The nanobody covered a mixed surface of ferrous iron transport protein A from Saprospirales, in which loops near the start of the chain meet neighboring strands and helices, and hydrophobic side chains lie among acidic ones. The reported changes in binding, like the structures behind them, came from a computational model and were not observed experimentally.

The target sequence, possibly one domain of the protein, was: MRLNNYSMHLLQLKKNESARIVDYLDKELASRLLTLGLLPETKLTYIRKAPFGGAHYIKFNGHAIALRENEALSIIIEKI

The starting nanobody, numbered sequentially rather than by an antibody scheme, was: QVQLQESGGGLVQAGGSLRLSCAASGRISSFNFMGWYRQAPGKERELVATITRDGDAVYADSVRGRFTIARDNAKNTVYLQMNSLNPEDTAVYYCNAYRARTRRYPSQSYWGQGTQVTVSS

Modelled complex:
Amino acid sequence: MRLNNYSMHLLQLKKNESARIVDYLDKELASRLLTLGLLPETKLTYIRKAPFGGAHYIKFNGHAIALRENEALSIIIEKI
Amino acid sequence: QVQLQESGGGLVQAGGSLRLSCAASGRISSFNFMGWYRQAPGKERELVATITRDGDAVYADSVRGRFTIARDNAKNTVYLQMNSLNPEDTAVYYCNAYRARTRRYPSQSYWGQGTQVTVSS
């Protein structure tokens, strides 16, 4: 079974692509996201990179959320 | 149990280059992600670069265009080529490898012990 070969970084998603969270490469860097409810199996949509700084915007549960660069880099996903 | 050993750190003047190596005790083709993190004193650990099994790389904005991650499956080694170094790159650099869950094993994450990089002006 090769399902894990479809795992990718969040930042490989293109604008408006949706994905399911699989895991975090570094759970300490992701602690805020876990508190917000961005858990494994959560569905998200990639919106855009901020025009300034390193923030990345995603949508989940109807809300736009800004991810810090370290947080975004730690997210492992599978495309939907 | 997989072991990761970093090498190639050291002291270098600003503008210089270093190449870090991360040798794995197992075949690196079995890891879904390999990467480099760094941590400077008093700062949060940050992800610098990662590379997938298929060779797709992502980089932190602070190193994009200056650092290149590469893998050599024949040598079971992942490299970080660091060019145009500046004092803000001073940190301990850690290698990381991630293997996704299978039916028999949970997901696994492995860390090296770190190698110091010091960039002087």

In the starting complex, the binder's CDR loops lay over target residues that included His9, Asp23, Leu25 and Ile76, while its framework formed salt bridges to target Asp26, Glu28 and Lys49. Each mutant was built on, and compared with, the best design so far, termed the reference.

The mutation p.Ser109Asp altered a CDR3 serine that only grazed target Leu25. The mutant was predicted to bind worse and was set aside. The aspartate found no stable partner, and its charge may have been poorly suited to the vicinity of a leucine.

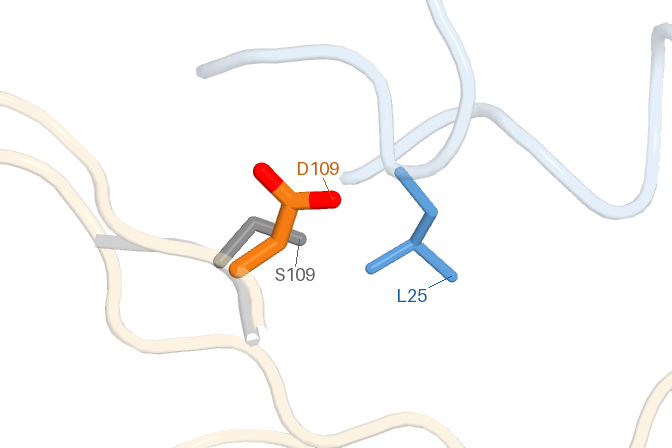
The p.Ser109Asp site beside target Leu25, with the old side chain in gray, the new one in orange and target residues in blue. Only one of the repeated predictions is pictured each time, with dashes for its possible hydrogen bonds; the text counts only contacts that most of the models share.

In p.Thr50Trp/p.Arg103Val, CDR2 lost a threonine that hydrogen-bonded to and lay against target His9, and CDR3 lost an arginine resting on target Met1. Computed binding went down sharply, and the reference stood. The mutant could not be placed on the target with confidence. Tryptophan may have been too large for the threonine's site, but neither mutation was tested alone.

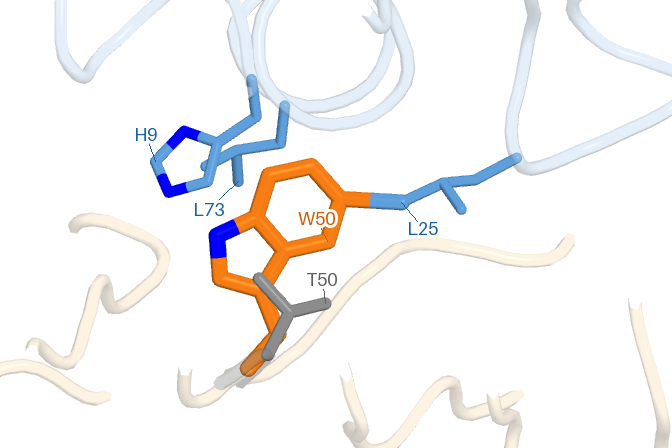
The p.Thr50Trp site with target His9, Leu25 and Leu73.

The pair p.Phe33Ile/p.Thr52Ser replaced a CDR1 ring that spanned target Ser7, Met8, His9, Leu25 and Ile76, and a CDR2 threonine at the margin of target His9 and Gln12. It underperformed in silico and was dropped. Ile33 reached only target Ile76, and Ser52 just brushed Gln12. Reduced packing at position 33 was a plausible cause in this background.

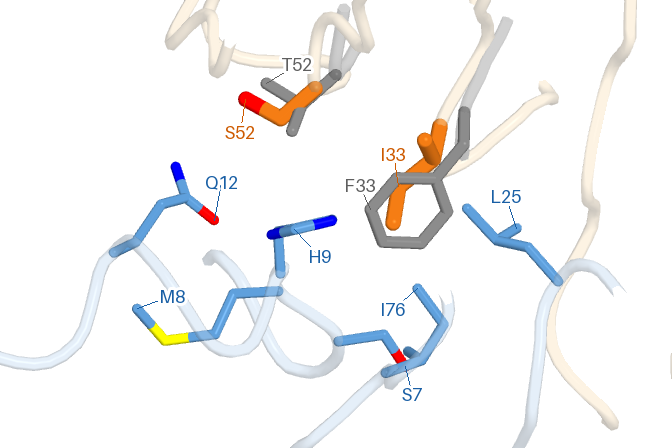
The p.Phe33Ile/p.Thr52Ser sites with target Ser7, Met8, His9, Gln12, Leu25 and Ile76.

Neither residue changed by p.Ser30Ile/p.Gln108Leu, in CDR1 and CDR3 respectively, had a persistent contact with the target. The predicted effect was positive, and this mutant became the reference. The new hydrophobic side chains made no lasting contact either, so the interface did not explain the gain.

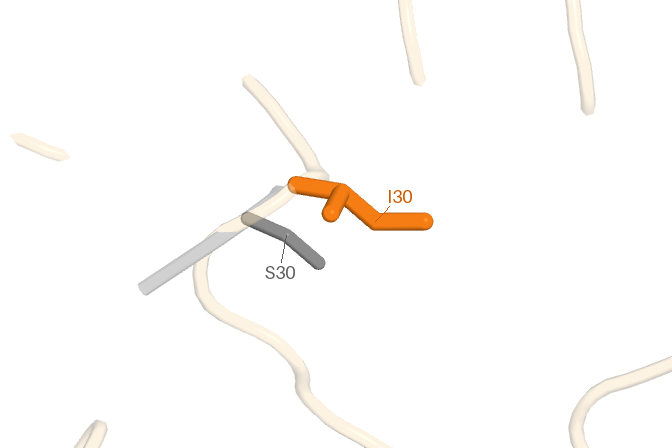
The p.Ser30Ile site, with no target residue near enough to be drawn.

The mutant p.Phe33Leu/p.Asp56Glu exchanged the same broadly packed CDR1 ring and lengthened a CDR2 aspartate that hydrogen-bonded to target Gln12. It was predicted to bind far worse and was not kept. Glu56 preserved the hydrogen bond, but Leu33 touched only target Ile76, and binder Arg45 lost its salt bridge to target Glu28. Both losses may have contributed.

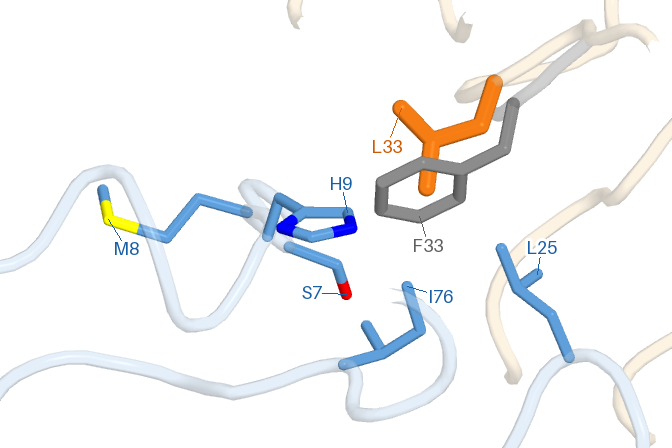
The p.Phe33Leu site with target Ser7, Met8, His9, Leu25 and Ile76.

In p.Phe33Leu/p.Ser107Arg, that replacement of the ring was combined with mutation of a CDR3 serine lying at the edge of target Asp23. The combination was computed to be strongly unfavorable and was discarded. Arg107 formed a salt bridge with Asp23, yet Leu33 again met only Ile76 of the target. Binder Asp56 also lost its bond to target Gln12, and binder Arg64 approached the like-charged target Lys49. These costs apparently outweighed the new ion pair.

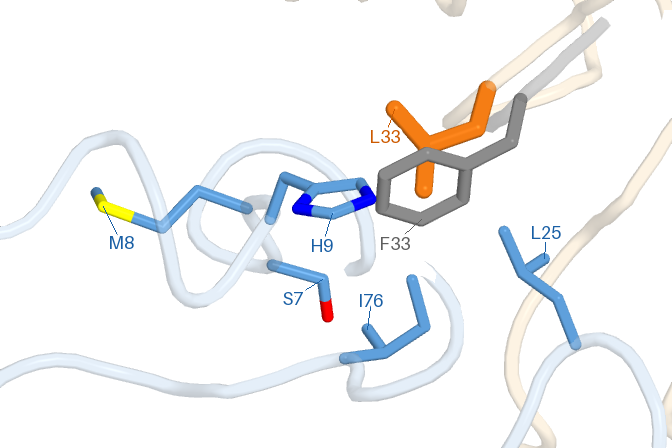
The p.Phe33Leu site in this double mutant, with target Ser7, Met8, His9, Leu25 and Ile76.

The mutations p.Asn32Trp/p.Arg101Met removed a CDR1 hydrogen bond to the backbone of target Asn4 and a CDR3 arginine that skimmed target Val22, Asp23 and Pro40. Computed binding went down, leaving the reference unchanged. Trp32 lay against target Asn4 and Asn5, while Met101 remained peripheral. Binder Asp56 and Val58 disengaged from target Gln12 and Leu11, respectively. Giving up hydrogen bonds, and a positive charge near an aspartate, may have cost more than the ring supplied.

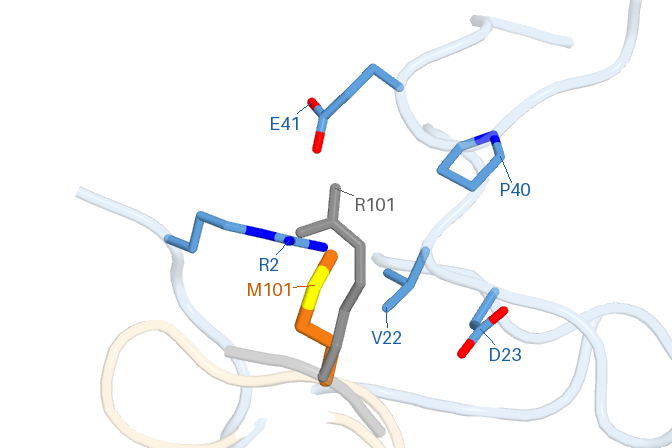
The p.Arg101Met site with target Arg2, Val22, Asp23, Pro40 and Glu41.

With p.Asp56Glu/p.Ser107Gly, the CDR2 partner of target Gln12 was lengthened and the CDR3 serine bordering target Asp23 lost its side chain. This mutant underperformed badly in silico and was abandoned. No reliable binding arrangement emerged, so any explanation was speculative: glutamate may have fitted poorly, or glycine may have loosened the loop.

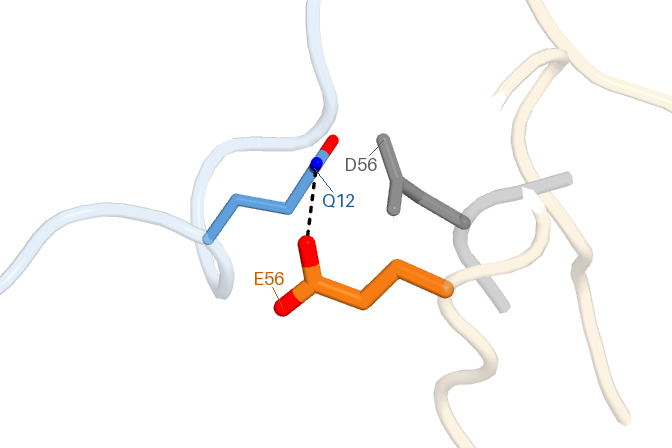
The p.Asp56Glu site with target Gln12.

The single mutation p.Tyr98His concerned a CDR3 tyrosine that hydrogen-bonded to target Asp23 and packed against Asp23, Leu25 and Ile76. The mutant was predicted to bind better and was adopted as the reference. His98 retained the hydrogen bond and the Leu25 contact. The backbone of binder Arg101 gained a hydrogen bond to target Asp23, although binder Tyr37 left target Asp26. The smaller polar ring may have let CDR3 settle more closely around Asp23.

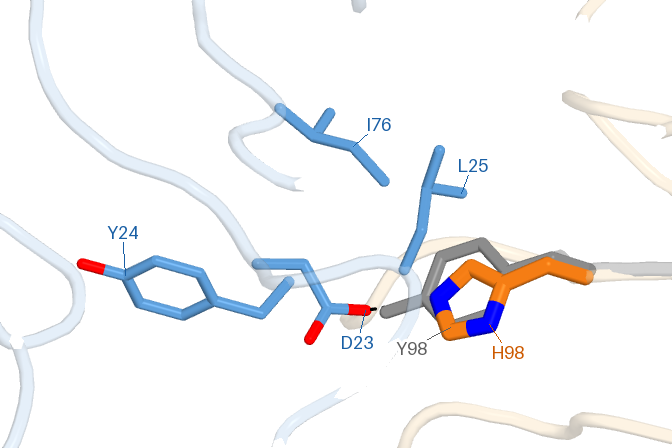
The p.Tyr98His site with target Asp23, Tyr24, Leu25 and Ile76.

In p.Thr52Ser/p.Ala100Val, the CDR2 threonine had only a glancing contact with target Gln12, and the CDR3 alanine sat against target Ile76. Computed binding went up, and both mutations were carried forward. Val100 packed against target Ser7, Val22 and Asp23, whereas Ser52 merely grazed His9. Binder Tyr37 regained target Asp26, and binder Thr50 reached target Leu25. The branched valine probably filled space that alanine had left, though its contribution was not isolated.

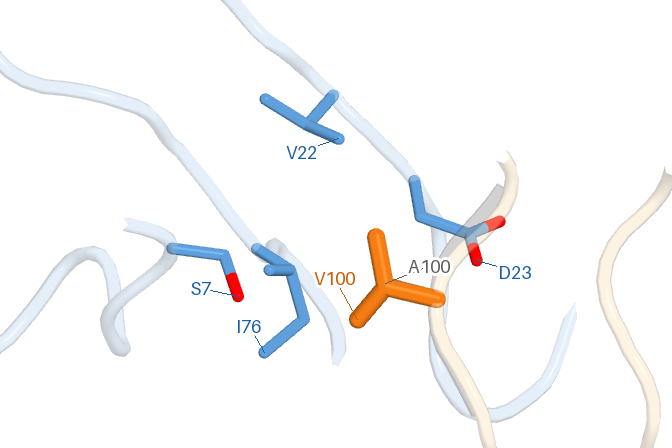
The p.Ala100Val site with target Ser7, Val22, Asp23 and Ile76.

The pair p.Asp56Asn/p.His98Pro altered two hydrogen-bonding residues, the CDR2 partner of target Gln12 and the CDR3 partner of target Asp23, which also touched Leu25. The predicted effect was strongly negative, and neither was retained. Asn56 and Pro98 still lay against target Gln12 and Leu25, respectively, but both hydrogen bonds were gone, and binder Arg101 withdrew from target Val22 and Pro40. A new bond from binder Ser107 to target Asp23 and packing of binder Val100 on target Ile76 apparently could not compensate.

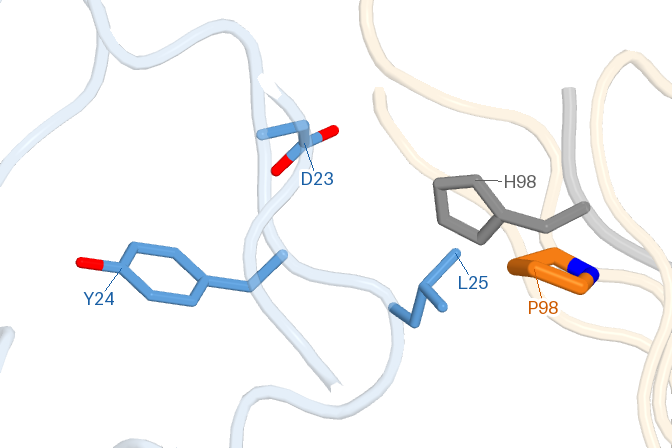
The p.His98Pro site with target Asp23, Tyr24 and Leu25.

The mutant p.Asn32Arg/p.Ser109Glu placed charges at two positions that were by then marginal, one in CDR1 near target Asn4 and Ser7 and one in CDR3 near target Leu25. Computed binding was essentially unchanged, so the reference was kept. Arg32 rested on target Asn5 and hydrogen-bonded to the Ser7 backbone, while Glu109 stayed at the fringe. The mutations may have offset each other, or both may have mattered little.

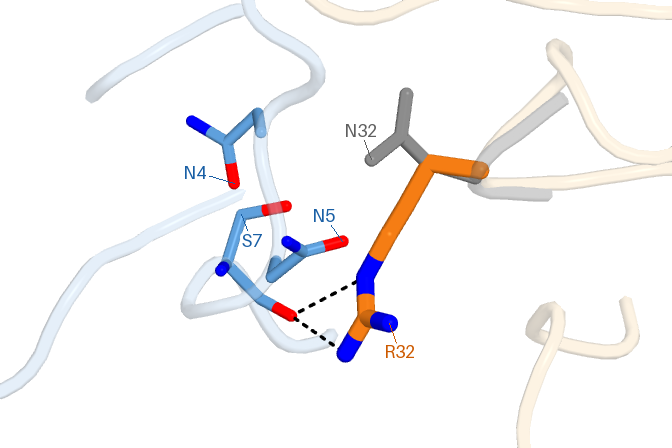
The p.Asn32Arg site with target Asn4, Asn5 and Ser7.

In CDR3, p.Arg99Met replaced an arginine that scarcely reached target Asp23. The predicted effect was neutral, and the mutation was not adopted. Met99 lay against target Arg2 instead, suggesting that this position did not depend on charge.

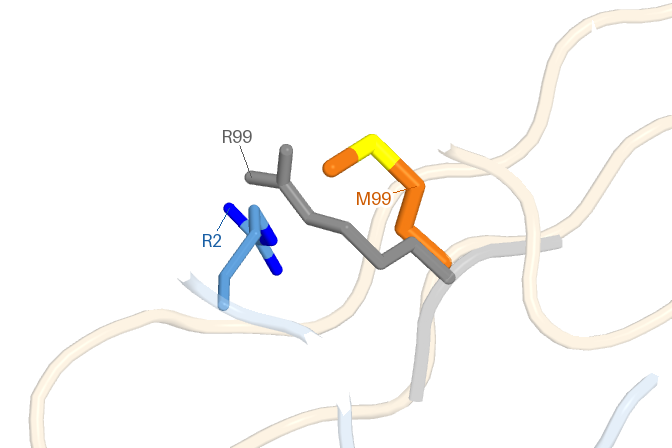
The p.Arg99Met site with target Arg2.

The mutation p.Ser52Arg extended a CDR2 side chain that was only just in contact with target His9. The mutant performed on a par with the reference in silico and did not replace it. Arg52 hydrogen-bonded to the backbone of target Ser7, and binder Arg101 to that of target Val22. These bonds may only have repaid the cost of desolvating and ordering long, charged side chains.

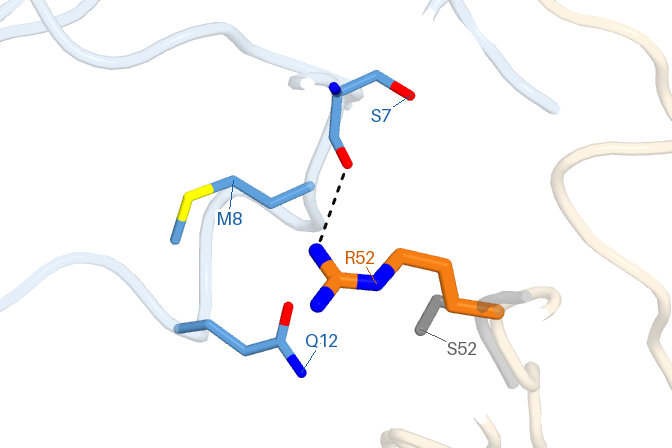
The p.Ser52Arg site with target Ser7, Met8 and Gln12.

With p.Phe33Val, the CDR1 ring covering target Ser7, Met8, His9, Leu25 and Ile76 was mutated on its own. The mutant was predicted to bind about as well as the reference, which was retained. Val33 touched only target Leu25, but binder Val100 took up the Ile76 contact, amid small rearrangements of binder Thr50 and Arg101. Val100, absent from the earlier Phe33 mutants, may have made the ring dispensable, although those mutants also carried different replacements and second mutations.

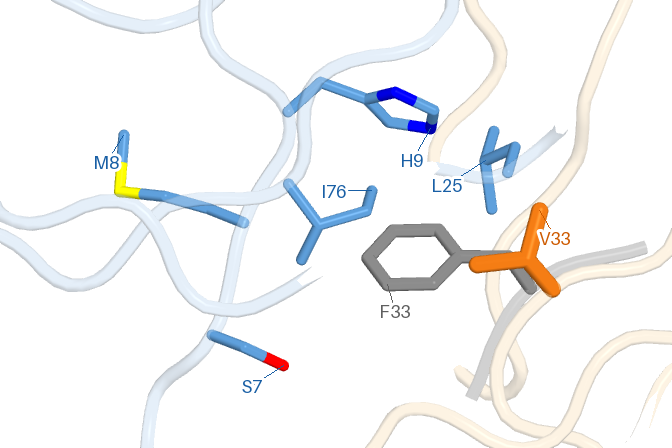
The p.Phe33Val site with target Ser7, Met8, His9, Leu25 and Ile76.

In p.Thr50Arg/p.Arg101Ser, the CDR2 threonine had hydrogen-bonded to target His9 and packed against His9 and Leu25. The CDR3 arginine had lain along target Val22, Asp23 and Pro40, with its backbone bonded to Asp23. The change was computed to be highly unfavorable and was rejected. Arg50 kept the threonine's contacts and added a hydrogen bond to the backbone of target Leu73. Ser101 bonded to target Asp23 and the Val22 backbone but lost the packing. That loss, or burial of a large charged group at position 50, could have been responsible.

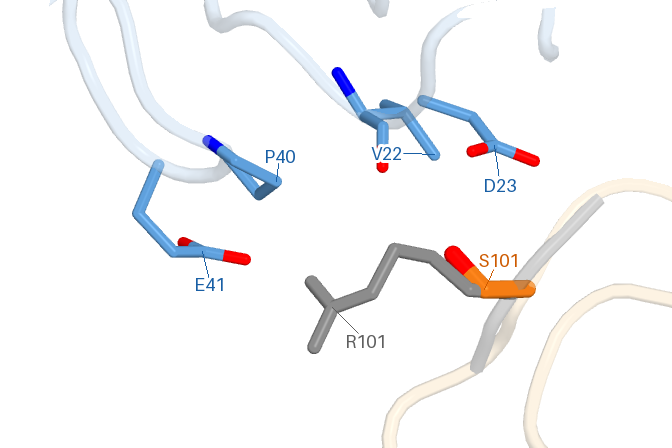
The p.Arg101Ser site with target Val22, Asp23, Pro40 and Glu41.

The best design overall was therefore p.Ser30Ile/p.Thr52Ser/p.Tyr98His/p.Ala100Val/p.Gln108Leu. It had a confidently modelled interface and was predicted to bind far better than the starting nanobody.

Its sequence was: QVQLQESGGGLVQAGGSLRLSCAASGRISIFNFMGWYRQAPGKERELVATISRDGDAVYADSVRGRFTIARDNAKNTVYLQMNSLNPEDTAVYYCNAHRVRTRRYPSLSYWGQGTQVTVSS

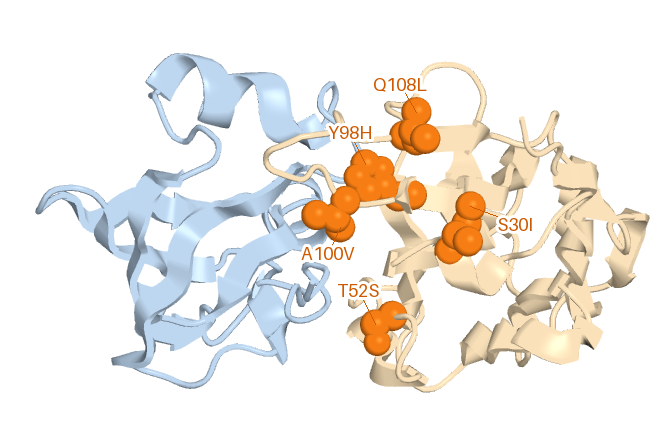
The whole final complex, with the target in pale blue, the binder in pale orange and the side chains that differ from the start as orange spheres.

Taken together, the predictions favored a binder that engaged target Asp23 with a compact hydrogen-bonding ring at position 98 and the backbone of Arg101, and that packed against target Val22 with a small branched residue at 100 and a long side chain at 101. Binder Phe33 covered the patch around target Leu25 and Ile76, although valine sufficed once Val100 was present. In CDR2, the favored residues were a small polar Thr50 against target His9 and Asp56 against target Gln12. The framework, never mutated, paired Arg45 with target Asp26 and Glu28, Asp61 with target Lys49, and Leu47 with target Leu73. Hydrophobic residues at binder positions 30 and 108 were favored as a pair, for no evident reason.

The predictions disfavored aspartate at binder position 109 and, on the evidence of double mutants only, bulky residues at 50, isoleucine or leucine at 33, proline at 98, and replacement of Asp56 or Arg101. Extra contacts from binder positions 32, 52 and 99 brought no computed gain.